The target is FlgN from Sporomusa, a member of a family of flagellar export chaperones; the sequence may cover only one domain. The site is mostly helical, and the binder is a nanobody. All structures and binding outcomes here are computed predictions, not assay results.

Target sequence: MGQGEDARSCLQRKLEILEEIAAKTETLCRFIPDRKMTGIGRVLRERNVLIDALAAVNAELTGTLAWKSVPDIEPLRQEAAGKQRQILERSRQVLQQAIEEKACIAAELKKSRVHRQVRNQYVTPYKSMLPGCRFNKKG

Starting nanobody: QVQLQESGGGLVQAGGSLRLSCVASGRTISTDTMVWFRQAPGKERKFVAAIRDDTAAYAESVKGRFTISRDNAKNTVHLQMNSLKPEDTAVYYCHSFESGSGRLYWGKGTQVTVSS

Predicted complex (target, then binder):
């Protein structure tokens, strides 16, 4: 038994939760190049809680037949769907950025260990095979 | 039957504090995502805070002023509200979401009124 909202109100709540997820995603985008690792972890966990809240709203929308007869509901449905697609695409971009940054960190750590070992015998420049790692070349 | 019961609302002056509680009966909520929403008169129900396990997330309008927490031994979620403002005036609703089953539950709400 649904408690408390017609479909219009539920879709507006969905849009609000999507805005909160977007804000957390942009915070991740700012934290990643600065390597604020504690903050990145916290924001990811906060974002996951908001994703659960979004899932609850989506389940509520799926479970109600009343939204199909609400006048002029289709523009709001399309707005929410569009916003969700935008956030999903932005999330992929930010996740890819984090993967590239993590690979750069791992490569630097590996290079540091290899440099110490090679310094005892000889020095050989190690050409990076990790695509997208460029932060050490900023002039 | 699963029931969520909010308590702790009331009238408070701006700058004051209130602590809301949501006690669940009929099921254990320790693995749910628990959410507080609020609804001001004539407005839509808005997100306030959510918690799963020990991780909390907040709407920007309340971040730094409100703290959500859970007490699994008492099957209860709390919302500590500090530095209250007149715009915090609303009915506050407790909501649970069981991610595996997709089941969701609402409380009846508790009124918070912040006077200037």
């Amino acid at each position: 038994m649904g408690q408390g909202e017609d479909a219009r109100s539920c879709l507006q709540r969905k849009l609000e939760i999507l805005e909160e997820i977007a804000a957390k995603t942009e915070t991740l985008c700012r934290f990643i190049p600065d390597r604020k690792m504690t903050g990145i972890g916290r924001v990811l966990r906060e974002r996951n809680v908001l994703i659960d809240a979004l899932a609850a709203v989506n389940a509520e929308l799926t479970g109600t037949l009343a939204w199909k007869s609400v006048p002029d509901i289709e523009p709001l449905r399309q707005e929410a769907a569009g916003k969700q697609r935008q956030i999903l695409e932005r999330s992929r971009q930010v996740l890819q950025q984090a993967i590239e940054e993590k690979a750069c960190i791992a490569a630097e750590l590996k290079k540091s260990r290899v440099h110490r070992q090679v310094r005892n015998q000889y020095v050989t420049p190690y050409k990076s095979m990790l695509p997208g790692c460029r932060f050490n070349k900023k002039g | 039957q699963v029931q969520l019961q909010e308590s702790g609302g009331g009238l408070v002056q701006a700058g004051g504090s209130l602590r809301l509680s949501c006690v669940a009966s009929g099921r254990t909520i320790s693995t749910d995502t628990m959410v507080w929403f609020r609804q001001a008169p004539g407005k839509e129900r808005k997100f306030v805070a959510a918690i799963r396990d020990d991780t909390a997330a907040y709407a920007e309008s309340v971040k730094g002023r409100f703290t959500i927490s859970r007490d699994n031994a008492k099957n209860t979620v709390h919302l500590q509200m500090n530095s209250l403002k007149p715009e915090d005036t609303a009915v506050y609703y407790c909501h649970s979401f069981e991610s595996g089953s997709g089941r969701l539950y609402w409380g009846k709400g508790t009124q918070v009124t912040v006077s200037s």

Numbering runs sequentially along each chain rather than by an antibody scheme. The site spans target S9 to K24 and R42 to T62, plus the N-terminal loop. Initially, the nanobody's framework meets the first stretch, with F37 and W106 against target R13 and F47 against target I17 and L50. Its CDR loops cover the second stretch. Mutations always refer to the binder, and each step modifies the parent sequence, the best design so far.

## Step 1: A59H and F97V

With A59H and F97V, the modelled complex seems much more loosely bound. In the parent, CDR2's A59 grazes target E20, and CDR3's F97 rests on target A55 and A56. Valine may be too short to cover those alanines, or histidine too bulky, but the variant has no reliable placement to tell us which.

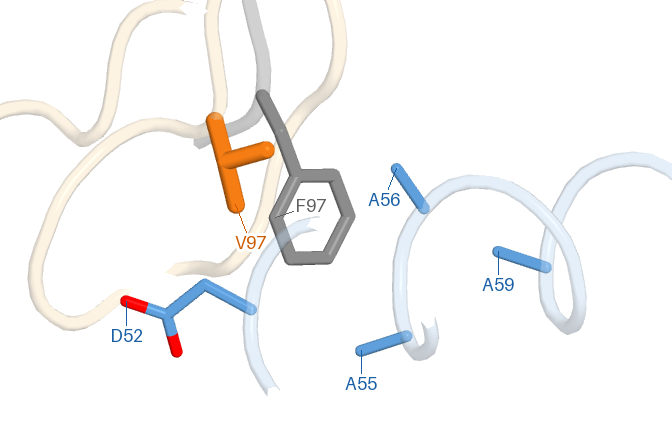
F97V near target D52, A55, A56 and A59, with the old side chain gray, the new one orange and the target's residues blue. Dashes in these pictures mark polar contacts in a single prediction; some don't hold up in repeat predictions, and the text doesn't count them.

## Step 2: T55I and G102R

The T55I/G102R variant's predicted engagement with the target likely intensifies. In CDR2, I55 keeps threonine's contacts with target R45 and V49 but leaves target E46. In CDR3, R102 lies against target A59, which glycine only brushed. Binder F47 gains target E20, while binder L104 loses target A56. Isoleucine plausibly suits the nonpolar valine, and arginine's long stem adds surface, though their contributions cannot be separated. Both enter the parent sequence.

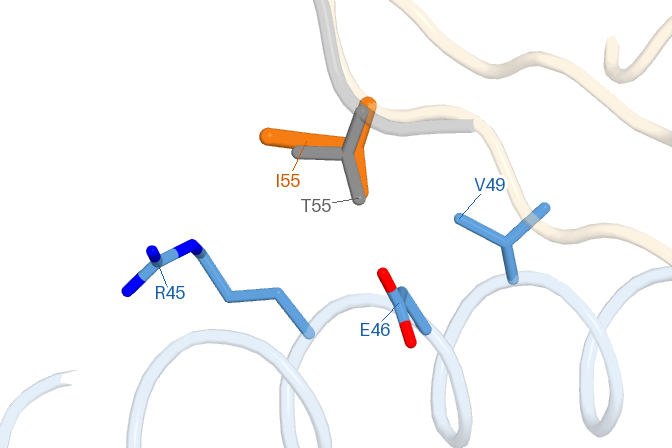
T55I beside target R45, E46 and V49.

## Step 3: R52E and I55A

If the parent receives R52E and I55A, it is expected to bind far less strongly. CDR2's R52 forms a salt bridge with target D52, so glutamate would replace attraction with repulsion. Alanine would also shrink the cover over target R45 and V49. Both explanations are inferences, since no dependable pose emerges.

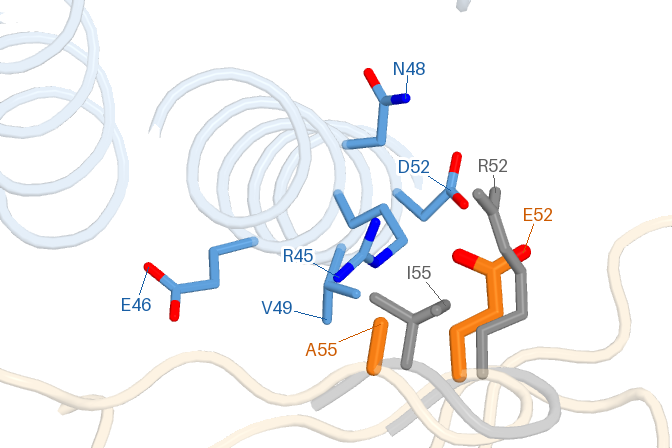
R52E and I55A with target R45, E46, N48, V49 and D52.

## Step 4: A50S and A57G

With A50S and A57G, the predicted complex seems far looser. Both sites are in CDR2: A50 just reaches target V49, while A57 nestles against target E46, V49 and L50. The variant's position is uncertain, but adding a hydroxyl and deleting a methyl could both disfavor this largely nonpolar patch.

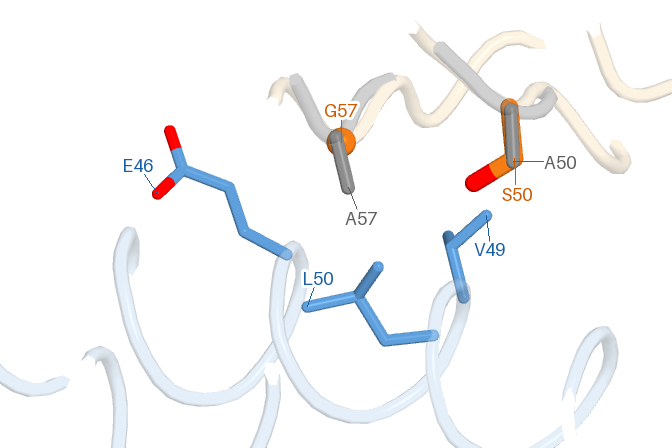
A57G and A50S near target E46, V49 and L50.

## Step 5: I51P and Y58F

The I51P/Y58F variant's computed engagement likely fades sharply, leaving no trustworthy pose. These CDR2 residues are peripheral in the parent, I51 skimming target V49 and Y58 skimming target E20 and K24. Such light contacts explain little; proline may instead distort the binder's backbone.

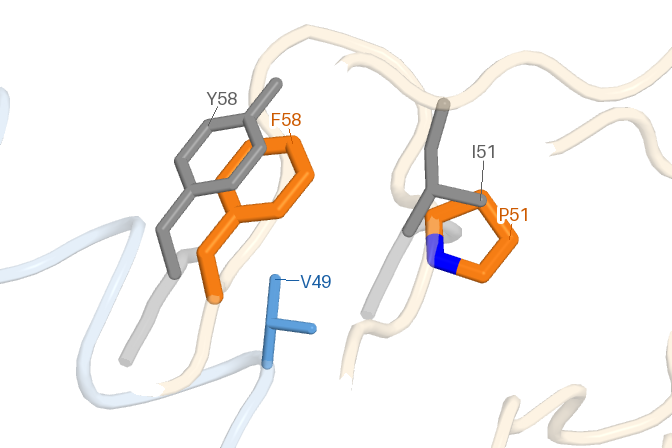
I51P and Y58F with target V49.

## Step 6: T33Y and R102L

Given T33Y and R102L, the binder is predicted to hold the target much less strongly. CDR1's T33 sits against target D52, and R102 against target A59. Tyrosine may crowd a space that fits threonine, although the variant cannot be placed with confidence and leucine may contribute.

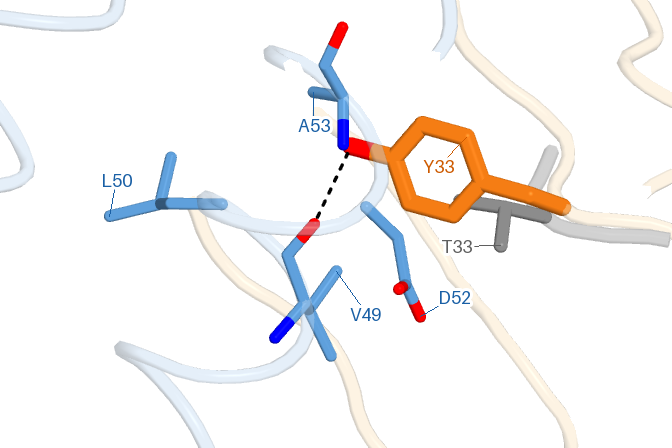
T33Y among target V49, L50, D52 and A53.

## Step 7: I51L and R52Y

With I51L and R52Y, the modelled complex seems much more loosely bound. L51 grazes target V49 as isoleucine did. Y52 gives up the salt bridge to target D52 and leans on V49, while binder F47 loses its backbone hydrogen bond to target E16. That distant loss suggests the whole binder shifts, perhaps to accommodate the ring.

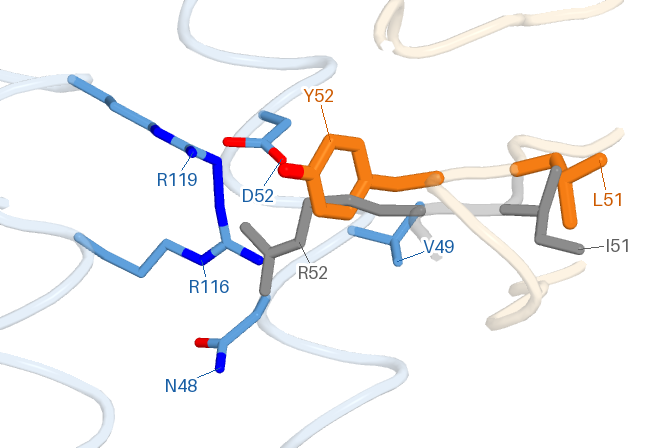
R52Y and I51L with target N48, V49, D52, R116 and R119.

## Step 8: T33Y and L104V

The T33Y/L104V variant's predicted engagement likely falls steeply, with no settled pose. In the parent, T33 meets target D52, and CDR3's L104 lies along target A59 and E60. Valine would shorten that reach, but T33Y is shared with step 6, making crowding at 33 the simpler inference.

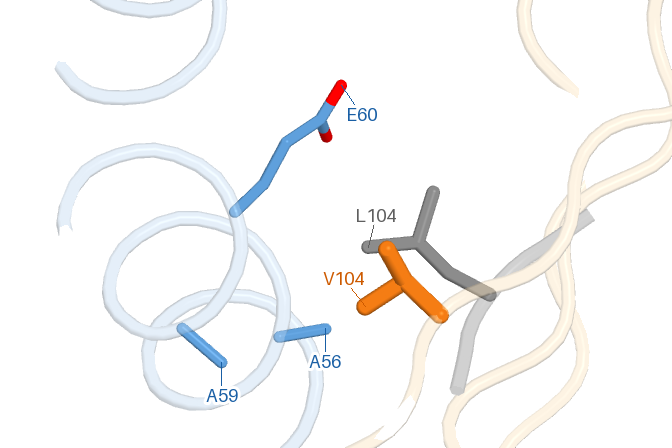
L104V beside target A56, A59 and E60.

## Step 9: T33V and F97L

If T33V and F97L are introduced, the binder is expected to bind less strongly. V33 preserves the contact with target D52. L97 retains target A55 and A56 but loses target A59, which the parent's phenylalanine reaches, and binder L104 regains target A56. A broad ring probably covers these alanines better than leucine does.

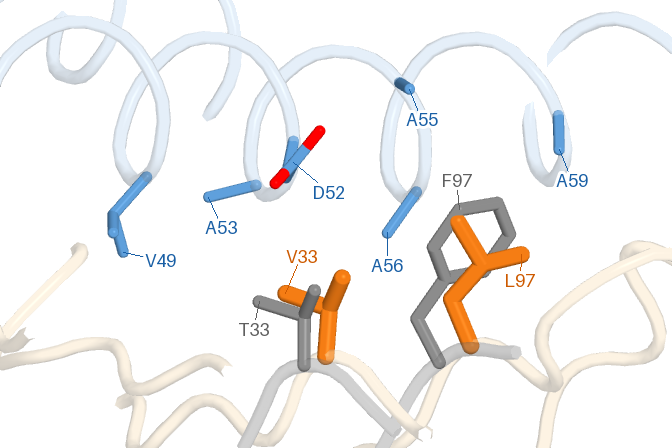
F97L and T33V with target V49, D52, A53, A55, A56 and A59.

## Step 10: T33V and S99K

With T33V and S99K, the predicted complex seems more tightly bound. V33 again rests on target D52. CDR3's S99 has no steady contact, whereas K99 reaches that aspartate and forms a salt bridge. Binder R45 gains a hydrogen bond to the backbone of target Q3, binder W106 meets target E60, and binder F47 leaves target E20. Lysine's complementary charge is the likelier cause, though it is not tested alone. Both mutations join the parent sequence.

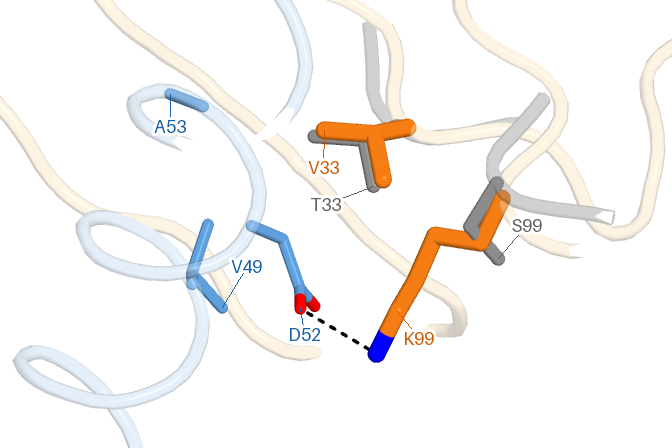
T33V and S99K near target V49, D52 and A53.

## Step 11: R52N and L104N

The R52N/L104N variant's computed engagement likely remains steady. N52 replaces arginine's salt bridge with a hydrogen bond to target D52, and binder K99 loses that aspartate too. N104 keeps target E60 but drops target A59. Salt bridges here thus appear dispensable, perhaps because a neutral polar partner can serve. The parent sequence is retained.

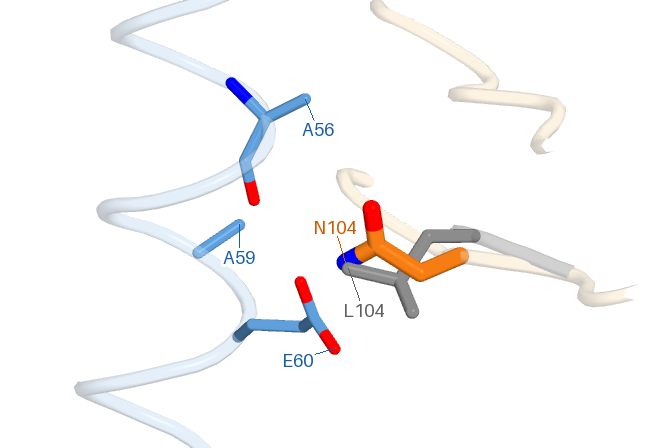
L104N beside target A56, A59 and E60.

## Step 12: V35I and R52L

Edited by V35I and R52L, the binder should bind about as strongly, according to the prediction. CDR1's I35 settles against target A53, which valine only grazed, while L52 forfeits the salt bridge and merely brushes target V49 and D52. Binder F37 gains target I17 and L104 gains target A56, but the links to target Q3 from R45 and target E60 from W106 disappear. Added nonpolar contact may offset the losses. Neither mutation is kept.

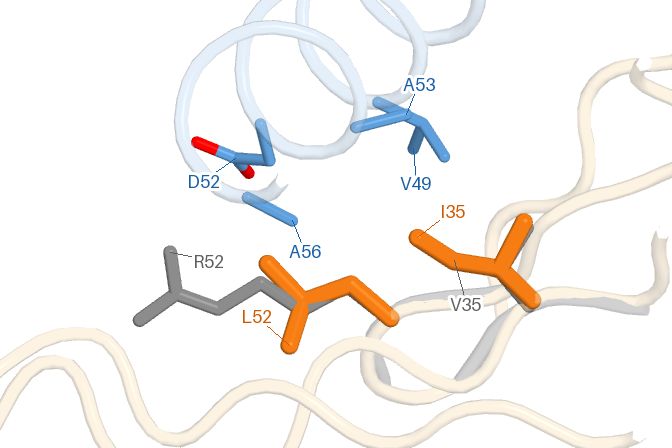
R52L and V35I with target V49, D52, A53 and A56.

## Step 13: I55T and K99W

With I55T and K99W, the modelled complex seems more loosely bound. T55 still touches target R45 and V49, while W99 abandons target D52 for target A55. Binder F47 picks up target E20 and L104 picks up target A56, but binder R45 and W106 again lose target Q3 and E60. The cost could come from the more polar residue at 55, the bulky uncharged one at 99, or both.

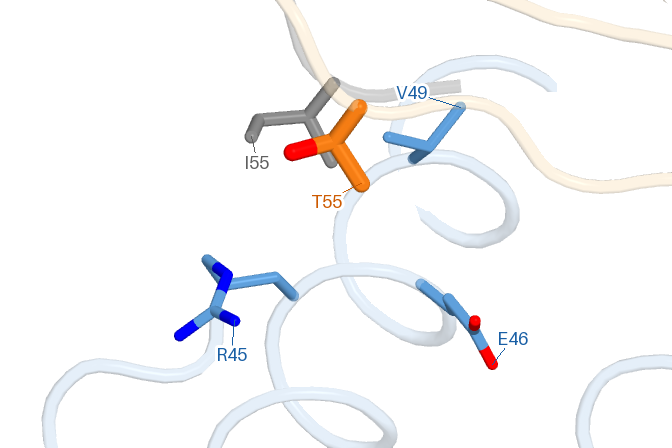
I55T beside target R45, E46 and V49.

## Step 14: A50L and I55Y

The A50L/I55Y variant's predicted engagement likely fades drastically. In the parent, A50 lightly touches target V49 and A53, and I55 lies on target R45 and V49. Enlarging both may overfill the space against the helix, though no credible pose confirms this.

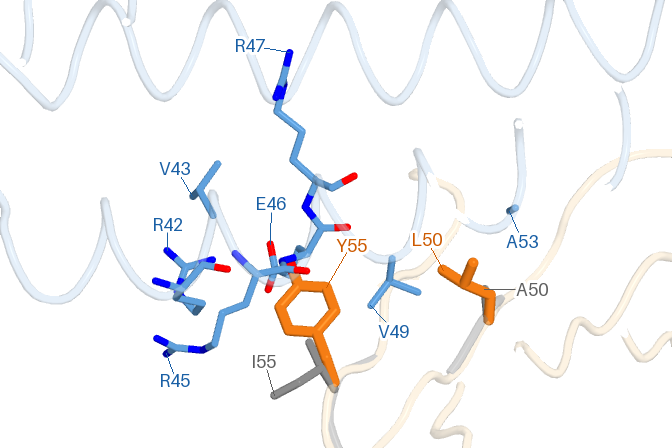
I55Y and A50L laid onto the parent's pose, with target R42, V43, R45, E46, R47, V49 and A53.

## Step 15: V35K and L104P

If the parent takes V35K and L104P, it is expected to bind far less strongly, and its placement becomes unreliable. Lysine would put a charge where V35 grazes the nonpolar target A53. Proline would constrain CDR3 where L104 meets target A59 and E60. Either could account for the decline.

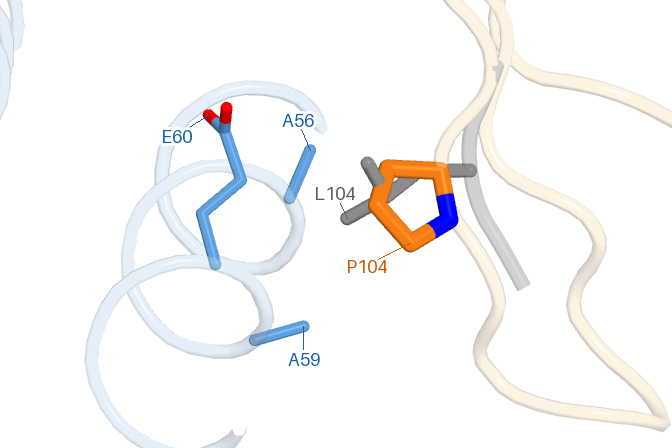
L104P laid onto the parent's pose, with target A56, A59 and E60.

## Step 16: R52V and A57V

With R52V and A57V, the computed complex seems about as tightly bound. V52 trades target D52 for target V49, and V57 keeps alanine's contacts with target E46, V49 and L50. Binder F47 adds contact with target E16 and I55 with target E46, while binder R45 and W106 lose target Q3 and E60. Compact nonpolar residues appear tolerable around the target's valine, but the parent sequence stays.

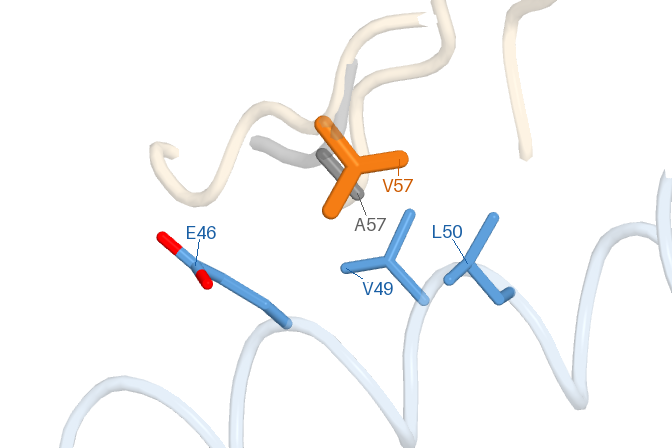
A57V against target E46, V49 and L50.

## Step 17: A59G and F97W

The A59G/F97W variant's predicted engagement likely weakens. G59 skims target E20 as alanine did, and W97 covers target A55, A56 and A59 as phenylalanine did. Binder L104 gains target A56, but R102 loses target A59. These small differences explain little; the larger ring may nudge CDR3, or glycine may loosen CDR2.

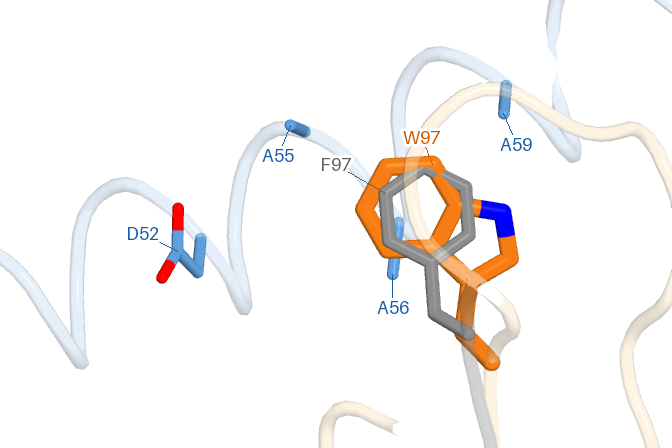
F97W with target D52, A55, A56 and A59.

## The resulting design

The best design, from step 10, carries T33V, T55I, S99K and G102R. It is predicted to bind far better than the starting nanobody, with moderate confidence in the interface.

Final sequence: QVQLQESGGGLVQAGGSLRLSCVASGRTISTDVMVWFRQAPGKERKFVAAIRDDIAAYAESVKGRFTISRDNAKNTVHLQMNSLKPEDTAVYYCHSFEKGSRRLYWGKGTQVTVSS

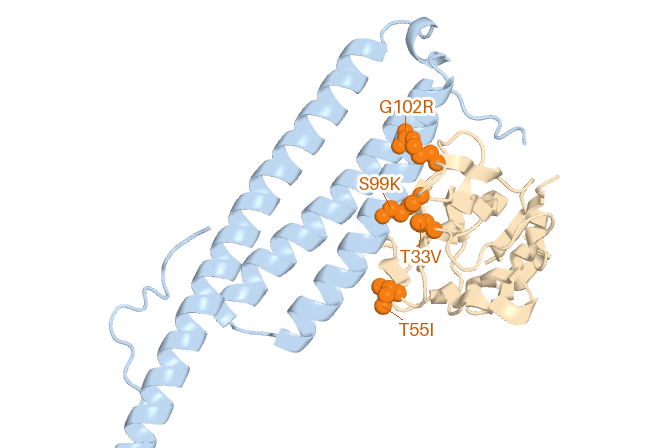
The final complex, with the target pale blue, the binder pale orange and side chains that differ from the start as orange spheres.

## What the target wants

The predictions favor close nonpolar cover of the target's second helical stretch: isoleucine at binder 55 and alanine or valine at 57 around target V49, and phenylalanine at 97 over target A55, A56 and A59, flanked by R102 and L104. Beside target D52, they favor a compact residue at 33 and lysine at 99. With that lysine present, variants with asparagine, leucine or valine replacing R52 hold level. Framework F37, F47 and W106 support the interface around target R13, E16, I17 and L50, though none is mutated here.

The predictions disfavor variants with negative charge facing target D52, large rings at binder 33, 52, 55 or 99, replacements for F97 or A50, glycine at 57, lysine at 35, or proline at 51 or 104. Because every step pairs mutations, these preferences remain inferences about individual positions.